Edits to a minibinder against a Vagococcus NTPase

Target sequence (possibly one domain of the NTPase): MKFFLEGPKLIGKSTLIREQLLMTDYRVGGFYVQRLLSENDQVMGFQLRSAESLLLKTSSYEWTEEACFLRRVNGQMVPDLKVFENVGRHLLEQAVNQSFDVILLDEIGGLELQVPDFYRPLLQLLNSSQKIIGVYKSFENYQQLARRQRVKVTAQRREIERLIHGSCLTVDDHLDRTTAKVSDYLNGSI

Starting binder, 63 residues: DDYDDWEFDEEDIRKYRRRQLRGMHKRFASMYRKFIKQHGGSREAIKKFLKMYRQMLKLYLNQ

Here is the predicted structure of the unmutated complex.
């Protein structure tokens, strides 16, 4: 079973899923993307984190280069795709090989699809019987990324979309409704 | 959220964070009721809820 949110930037998709997961007793596998900020709230980069760290009360939010697949360098975001090749690959292999109650995939549909050692185990996971919840990069947001970072993963996105067809909800202004659907999915009601 | 939101400035991030925190606080009573229904209302259950809520607050403060 699969459930994905998509929608505009800064509408709260990832936060909503994480909030609902924190209300469960689930062992959560997979990964999530963490925005890291400077002291002045400048976006410095994006870190790939184990979903298991979501439940740790000691999780740090201080800026670090560790596992950052995008970093601000001289006013531009510079990718480091080796993070997906190493950290991301490991987390997907754990998701396939270990027993988790739910797998978090937040976010897929962009830069990471350029990395075969990430993309292949991602497809394996999406073809499995695992319970999956995540965020899928909307076509609109992908187009902006593709232009800015010269990313070309249309074929990979199409294959993922075939696997998640009918399981992707577009987030709107009615966050209460989206929250209820996420809660129902996690509780096994849908 | 999306990892391609670097075009948003510091004030956009602060405005987003304030909006998200406001939403979380509005849901507080519902979160508490749901948690107590599932785990009971003992002192230990309430302490567990408060730990969870502090984790949620950290999540929202660092978005």
């Amino acid at each position: 079973m699969k459930f994905f949110l998509e929608g505009p930037k800064l509408i709260g998709k990832s936060t909503l899923i994480r909030e609902q997961l924190l209300m469960t007793d689930y062992r959560v596998g997979g990964f999530y993307v963490q925005r890291l900020l400077s002291e002045n709230d400048q976006v410095m980069g994006f870190q790939l984190r184990s979903a298991e760290s979501l439940l740790l009360k000691t999780s740090s939010y201080e800026w670090t280069e560790e596992a950052c697949f995008l970093r601000r360098v001289n006013g531009q975001m510079v990718p480091d795709l080796k993070v997906f090749e190493n950290v991301g690959r490991h987390l997907l292999e754990q998701a396939v090989n270990q027993s988790f109650d739910v797998i978090l995939l937040d976010e897929i549909g962009g830069l990471e699809l350029q990395v075969p050692d990430f993309y292949r185990p991602l497809l394996q996971l999406l073809n499995s019987s695992q319970k999956i919840i995540g965020v899928y990069k909307s076509f609109e947001n992908y187009q902006q990324l593709a232009r800015r970072q010269r990313v070309k993963v249309t074929a990979q996105r199409r294959e993922i979309e075939r696997l998640i067809h009918g399981s992707c909800l577009t987030v709107d202004d009615h966050l209460d409704r989206t929250t209820a659907k996420v809660s129902d999915y996690l509780n096994g009601s849908i | 959220d999306d990892y391609d939101d670097w075009e948003f400035d510091e004030e956009d991030i602060r405005k987003y964070r304030r909006r998200q925190l406001r939403g979380m606080h509005k849901r507080f009573a519902s979160m508490y009721r749901k948690f107590i229904k599932q785990h009971g209302g003992s002192r230990e259950a309430i302490k567990k809820f408060l730990k969870m809520y502090r984790q949620m607050l950290k999540l929202y403060l660092n978005q």

The binder began with an acidic N-terminal loop lying among target K9, K13, R35, K137 and R148, with binder Y3 against a hydrophobic patch that included target F46, F69 and L111. Its first helix ran past target D41. Its second lay along the target helix bearing T15, R18, E19, L22 and M23. All structures and outcomes here are predictions, and no binding was measured.

1. D1E/Y3L/M52R/Q63L ranked about level with the starting design, which remained the current lead. In the binder's N-terminal loop, L3 kept only part of the tyrosine's packing and lost its hydrogen bonds to target L111 and E112, while E1 bonded to the target S14 backbone. R52 traded hydrophobic packing for a salt bridge with target D25, and L63 touched target T15 without the glutamine's hydrogen bond. Gains and losses may have cancelled.

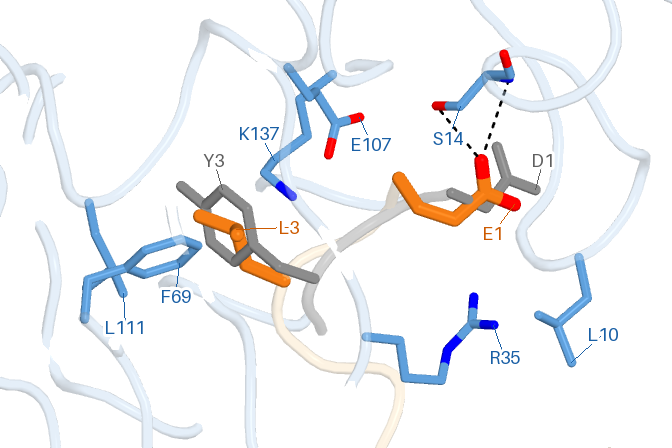
D1E and Y3L near target S14, R35, F69 and L111, with old side chains gray, new ones orange and target residues blue. These views use one predicted model apiece and draw its polar contacts as dashes; the description keeps to bonds found in a majority of the models.

2. D5S ranked better and became the current lead. The loop aspartate had formed a salt bridge with target R35 and touched F46. Serine held R35 by a hydrogen bond and packed on target L10, while binder D1 gained bonds to target R18 and the R35 backbone. A small neutral residue may have let this very acidic loop settle more comfortably.

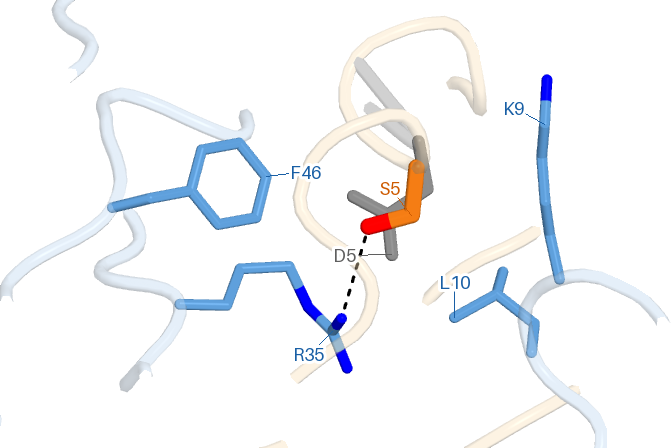
D5S with target K9, L10, R35 and F46.

3. R17E/M56H/N62Y/Q63I ranked far worse than the lead. In the first helix, reversing the charge at 17 removed the salt bridge to target D41. In the second, H56 turned to target R18 and gave up packing on L22 and M23. Neither Y62 nor I63 kept a lasting hold on the target. No single edit could be blamed from this mutant alone.

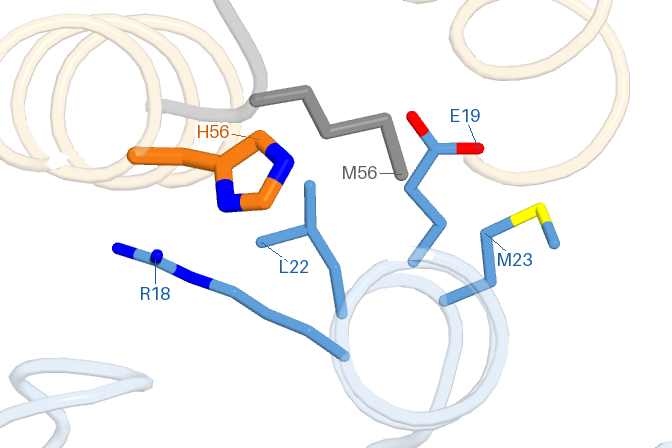
M56H with target R18, E19, L22 and M23.

4. L59V left the ranking essentially unchanged and was not kept. Leucine in the second helix had packed on target T15 and R18, whereas the shorter valine reached only R18. Binder N62 gained a backbone hydrogen bond to target Q34, which may have offset the loss.

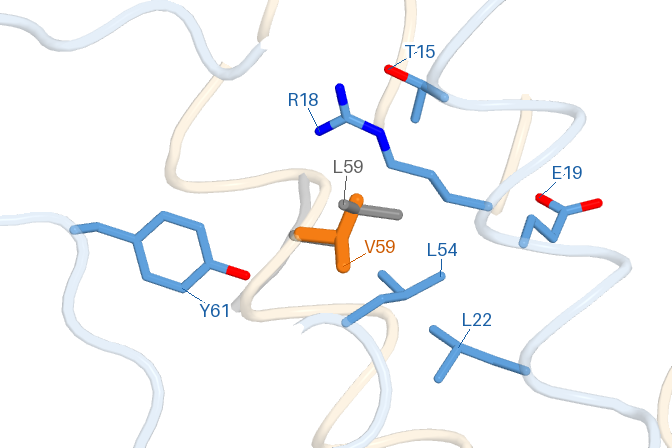
L59V with target T15, R18, E19 and L22.

5. With E7K, the design ranked worse. The loop glutamate had paired with target R148. Lysine still lay against that arginine, but now put positive charge beside positive charge, the likely cause of the drop. Nearby, binder D1 lost its bonds to target R18 and R35, and Y3 its bond to target E112.

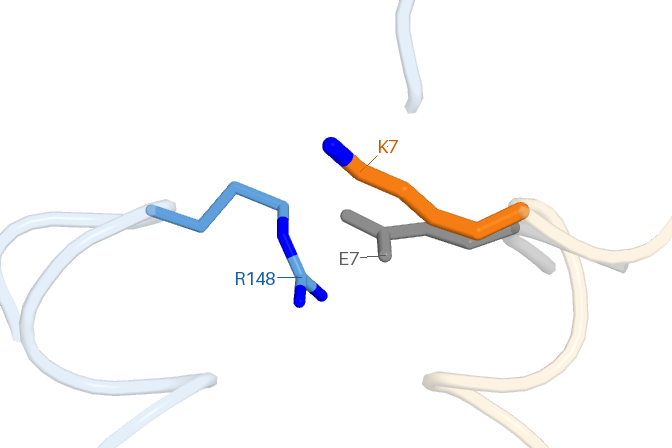
E7K beside target R148.

6. K58R ranked about the same, so the lead stood. Like lysine, arginine at this second-helix position packed on target Y61, and it added hydrogen bonds to the backbone of target K57 and S59. These brought no evident benefit, and the two long basic side chains appeared interchangeable.

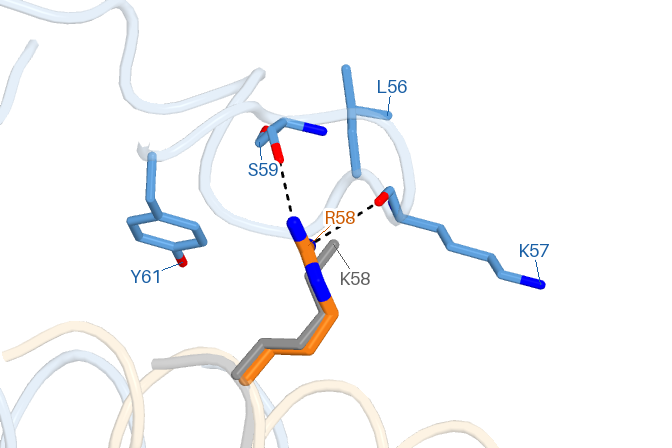
K58R with target K57, S59 and Y61.

7. R17A ranked far worse. Alanine could not replace the arginine's salt bridge to target D41 and had no stable contact of its own. New contacts from binder E7, I13 and Y16 did not compensate. This lone edit suggested that the charge pair anchored the first helix, and that its loss could account for much of the drop in mutant 3.

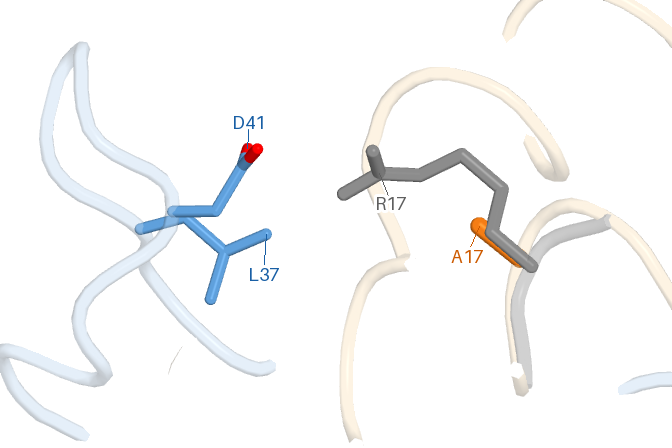
R17A with target L37 and D41.

8. K58P also ranked below the lead. Proline hardly reached target Y61, where lysine had packed. Binder K48 lost its salt bridge to target D25 and Q63 its packing on target T15. Since proline lacks a backbone NH, it may have distorted the second helix and disturbed contacts on either side.

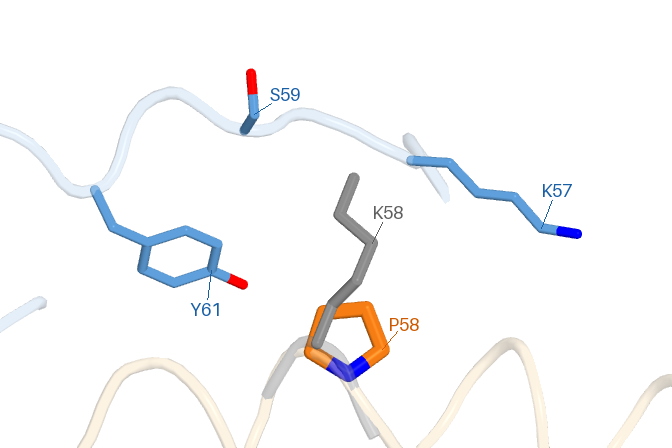
K58P with target K57, S59 and Y61.

9. K58L ranked worse. Leucine lost the packing on target Y61 and found no steady partner. It suits a helix well, so helix distortion could not readily explain both this result and the proline's. Taken with the arginine, they suggested that position 58 preferred a long, basic side chain able to reach the target loop.

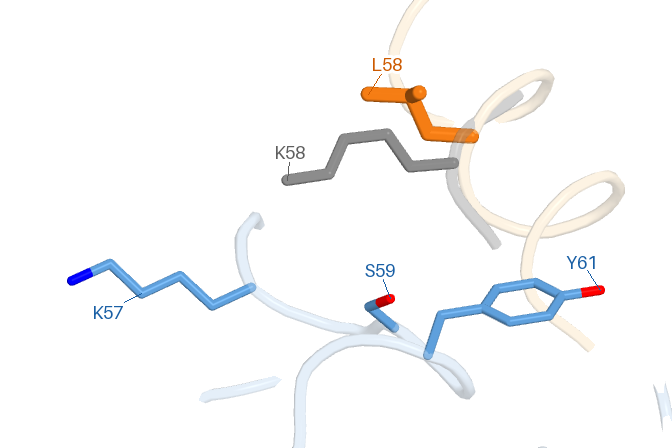
K58L with target K57, S59 and Y61.

10. D1S/E10F/R19N/L59I roughly tied with the lead and was set aside. S1 gave up the salt bridge to target R18 but hydrogen-bonded to target D106 and E107, acidic partners better suited to serine than aspartate. In the first helix, F10 kept packing on target D41 but not Q42, and N19 lost the arginine's bond to the target L10 backbone. I59 stayed on target R18 and exchanged T15 for L22. Individual effects could not be separated.

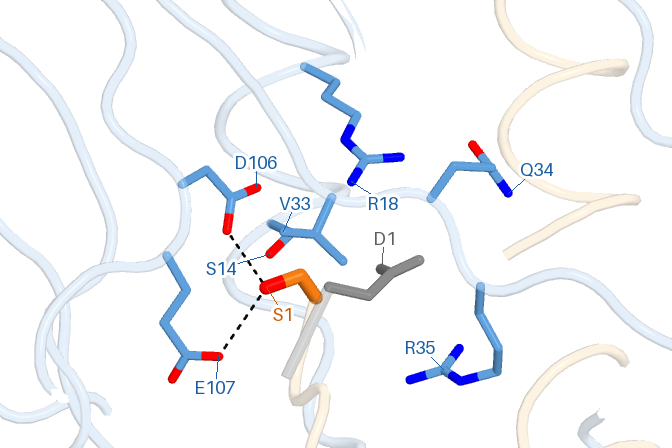
D1S with target S14, R18, R35, D106 and E107.

11. M56I ranked better and took over as the current lead. Methionine in the second helix had packed on target E19, L22 and M23. Isoleucine kept the first two, and binder L59 and Y60 both gained packing on E19. The compact hydrophobic side chain may have let the helices sit closer, a fit that the more polar histidine of mutant 3 probably lacked.

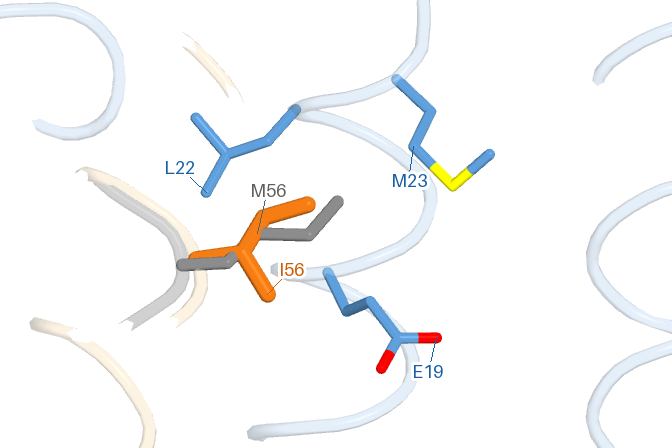
M56I with target E19, L22 and M23.

12. L59V, now alongside I56, again made no real difference to the ranking and was not adopted. Valine kept target R18 but lost the leucine's packing on T15 and E19, and binder N62 once more bonded to target Q34. The extra reach of leucine seemed dispensable.

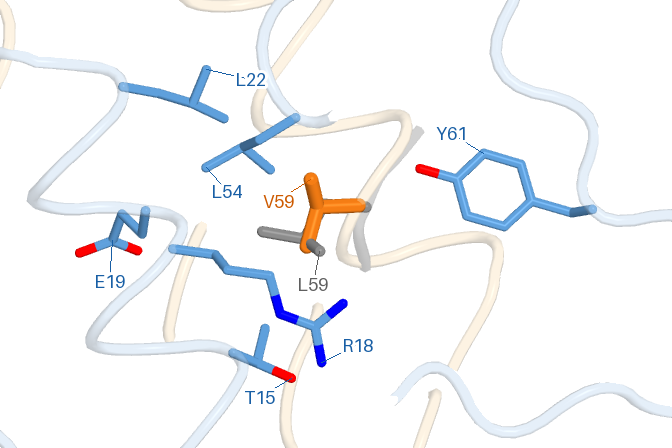
L59V with target T15, R18, E19 and L22.

13. The Q63P mutant ranked worse. The C-terminal glutamine had both packed on and hydrogen-bonded to target T15. Proline did neither, and instead bonded through its backbone to target R35, while binder D1 lost its side-chain contacts with target R18 and R35. The L63 of mutant 1 had kept the T15 packing, so losing that packing or unsettling the N-terminus may have mattered more than the hydrogen bond.

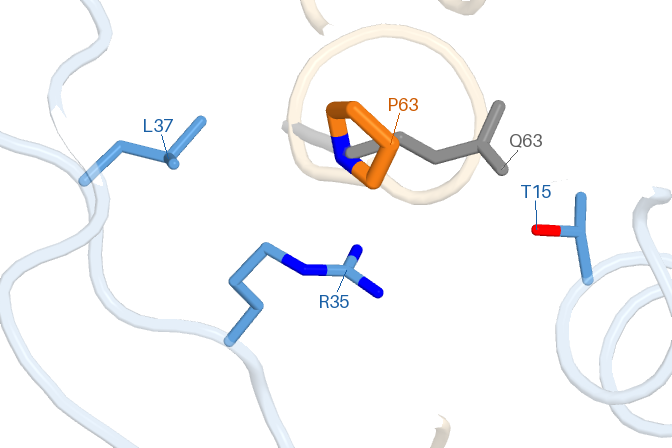
Q63P with target T15, R35 and L37.

14. N62H ranked on a par with the lead, which was retained. At the end of the second helix, histidine packed on target Y61 just as asparagine had, and nothing else shifted. Either polar side chain seemed adequate.

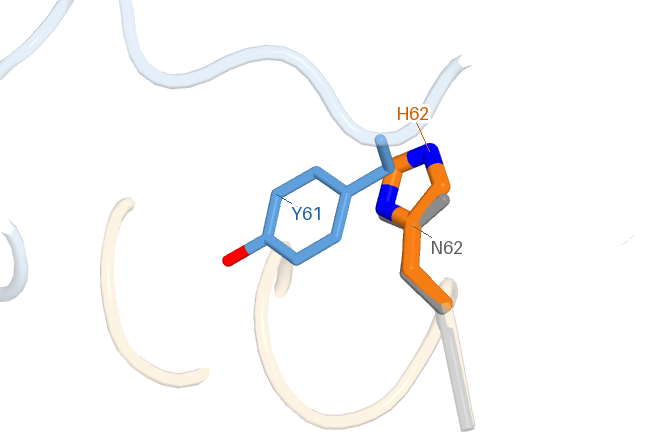
N62H beside target Y61.

15. D1G/W6Y/M52V/L59V ranked better, and all its edits passed into the current lead. G1 lost the salt bridge to target R18, but its backbone kept bonds to target S14 and V33 and added one to D106. Y6 preserved the tryptophan's packing on target F46, M77 and R148, also reached L70, and hydrogen-bonded to Q149, as its hydroxyl allows. V52 covered target L22 and M23 as methionine had, and V59 touched only R18. Binder D2 and Y3 gained backbone bonds to target E107, while K58 lost its packing on Y61. As L59V alone had been neutral, the gain probably came from the other edits or the combination.

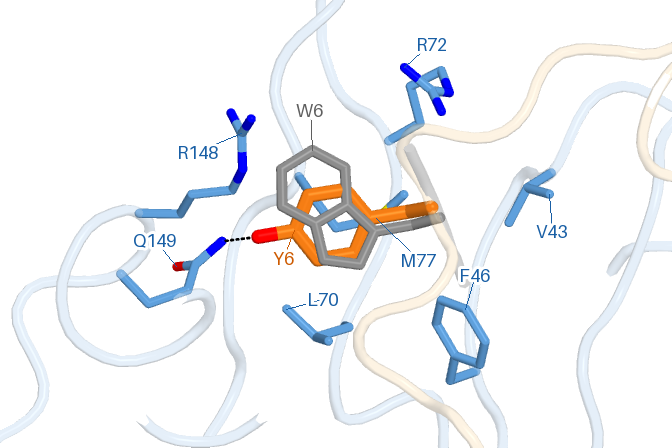
W6Y with target F46, L70, M77, R148 and Q149.

16. D2K/D4L/E10Y/N62F ranked far worse and was dropped. The mutant could not be placed reliably on the target, so its contacts were unknown. In the lead, loop residues D2 and D4 had formed salt bridges with target K13 and K137, E10 had packed on target D41 and Q42, and N62 on target Y61. Stripping negative charge from beside those lysines was a plausible cause, though none of the edits was tested alone.

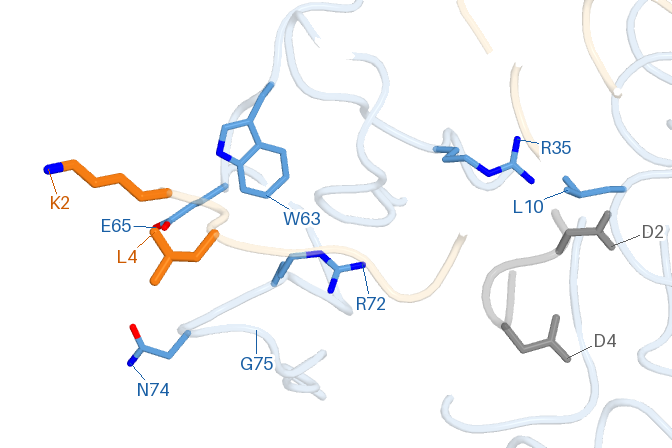
D2K and D4L, with the mutant laid onto the lead's pose, near target L10, R35, E65 and R72.

The best design was mutant 15, which carried D1G/D5S/W6Y/M52V/M56I/L59V relative to the start. It ranked far better than the starting binder, and its interface was predicted with confidence.

Final sequence: GDYDSYEFDEEDIRKYRRRQLRGMHKRFASMYRKFIKQHGGSREAIKKFLKVYRQILKVYLNQ

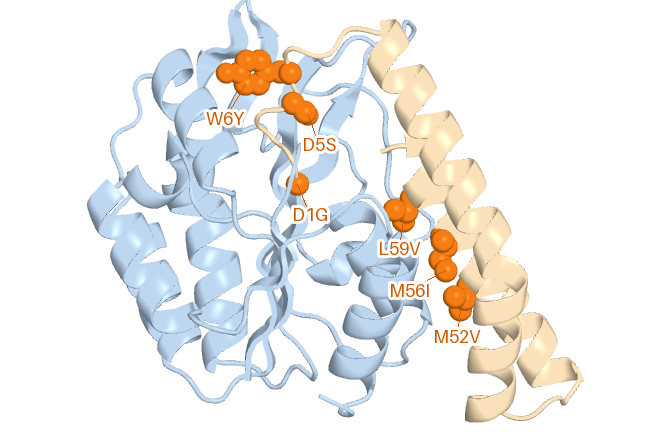
The final complex, with the target pale blue, the binder pale orange and side chains that differ from the start as orange spheres.

For this target, the predictions favor a binder with arginine at 17 to pair with target D41 and an acid at 7 facing target R148. Acids at 2 and 4, beside target K13 and K137, are probably worth keeping, while position 5 does better as a small, neutral serine. Tyrosines at 3 and 6 pack on the patch around target F46 and L70 and add hydrogen bonds, though neither was tested alone. On the second helix, the predictions favor isoleucine at 56 against target E19, L22 and M23, and lysine or arginine at 58, with glutamine at 63 resting on target T15. They accept glycine at 1, valine at 52, a branched aliphatic residue at 59, and asparagine or histidine at 62. They argue against removing the charge at 17, lysine at 7, leucine at 58 and proline at 58 or 63.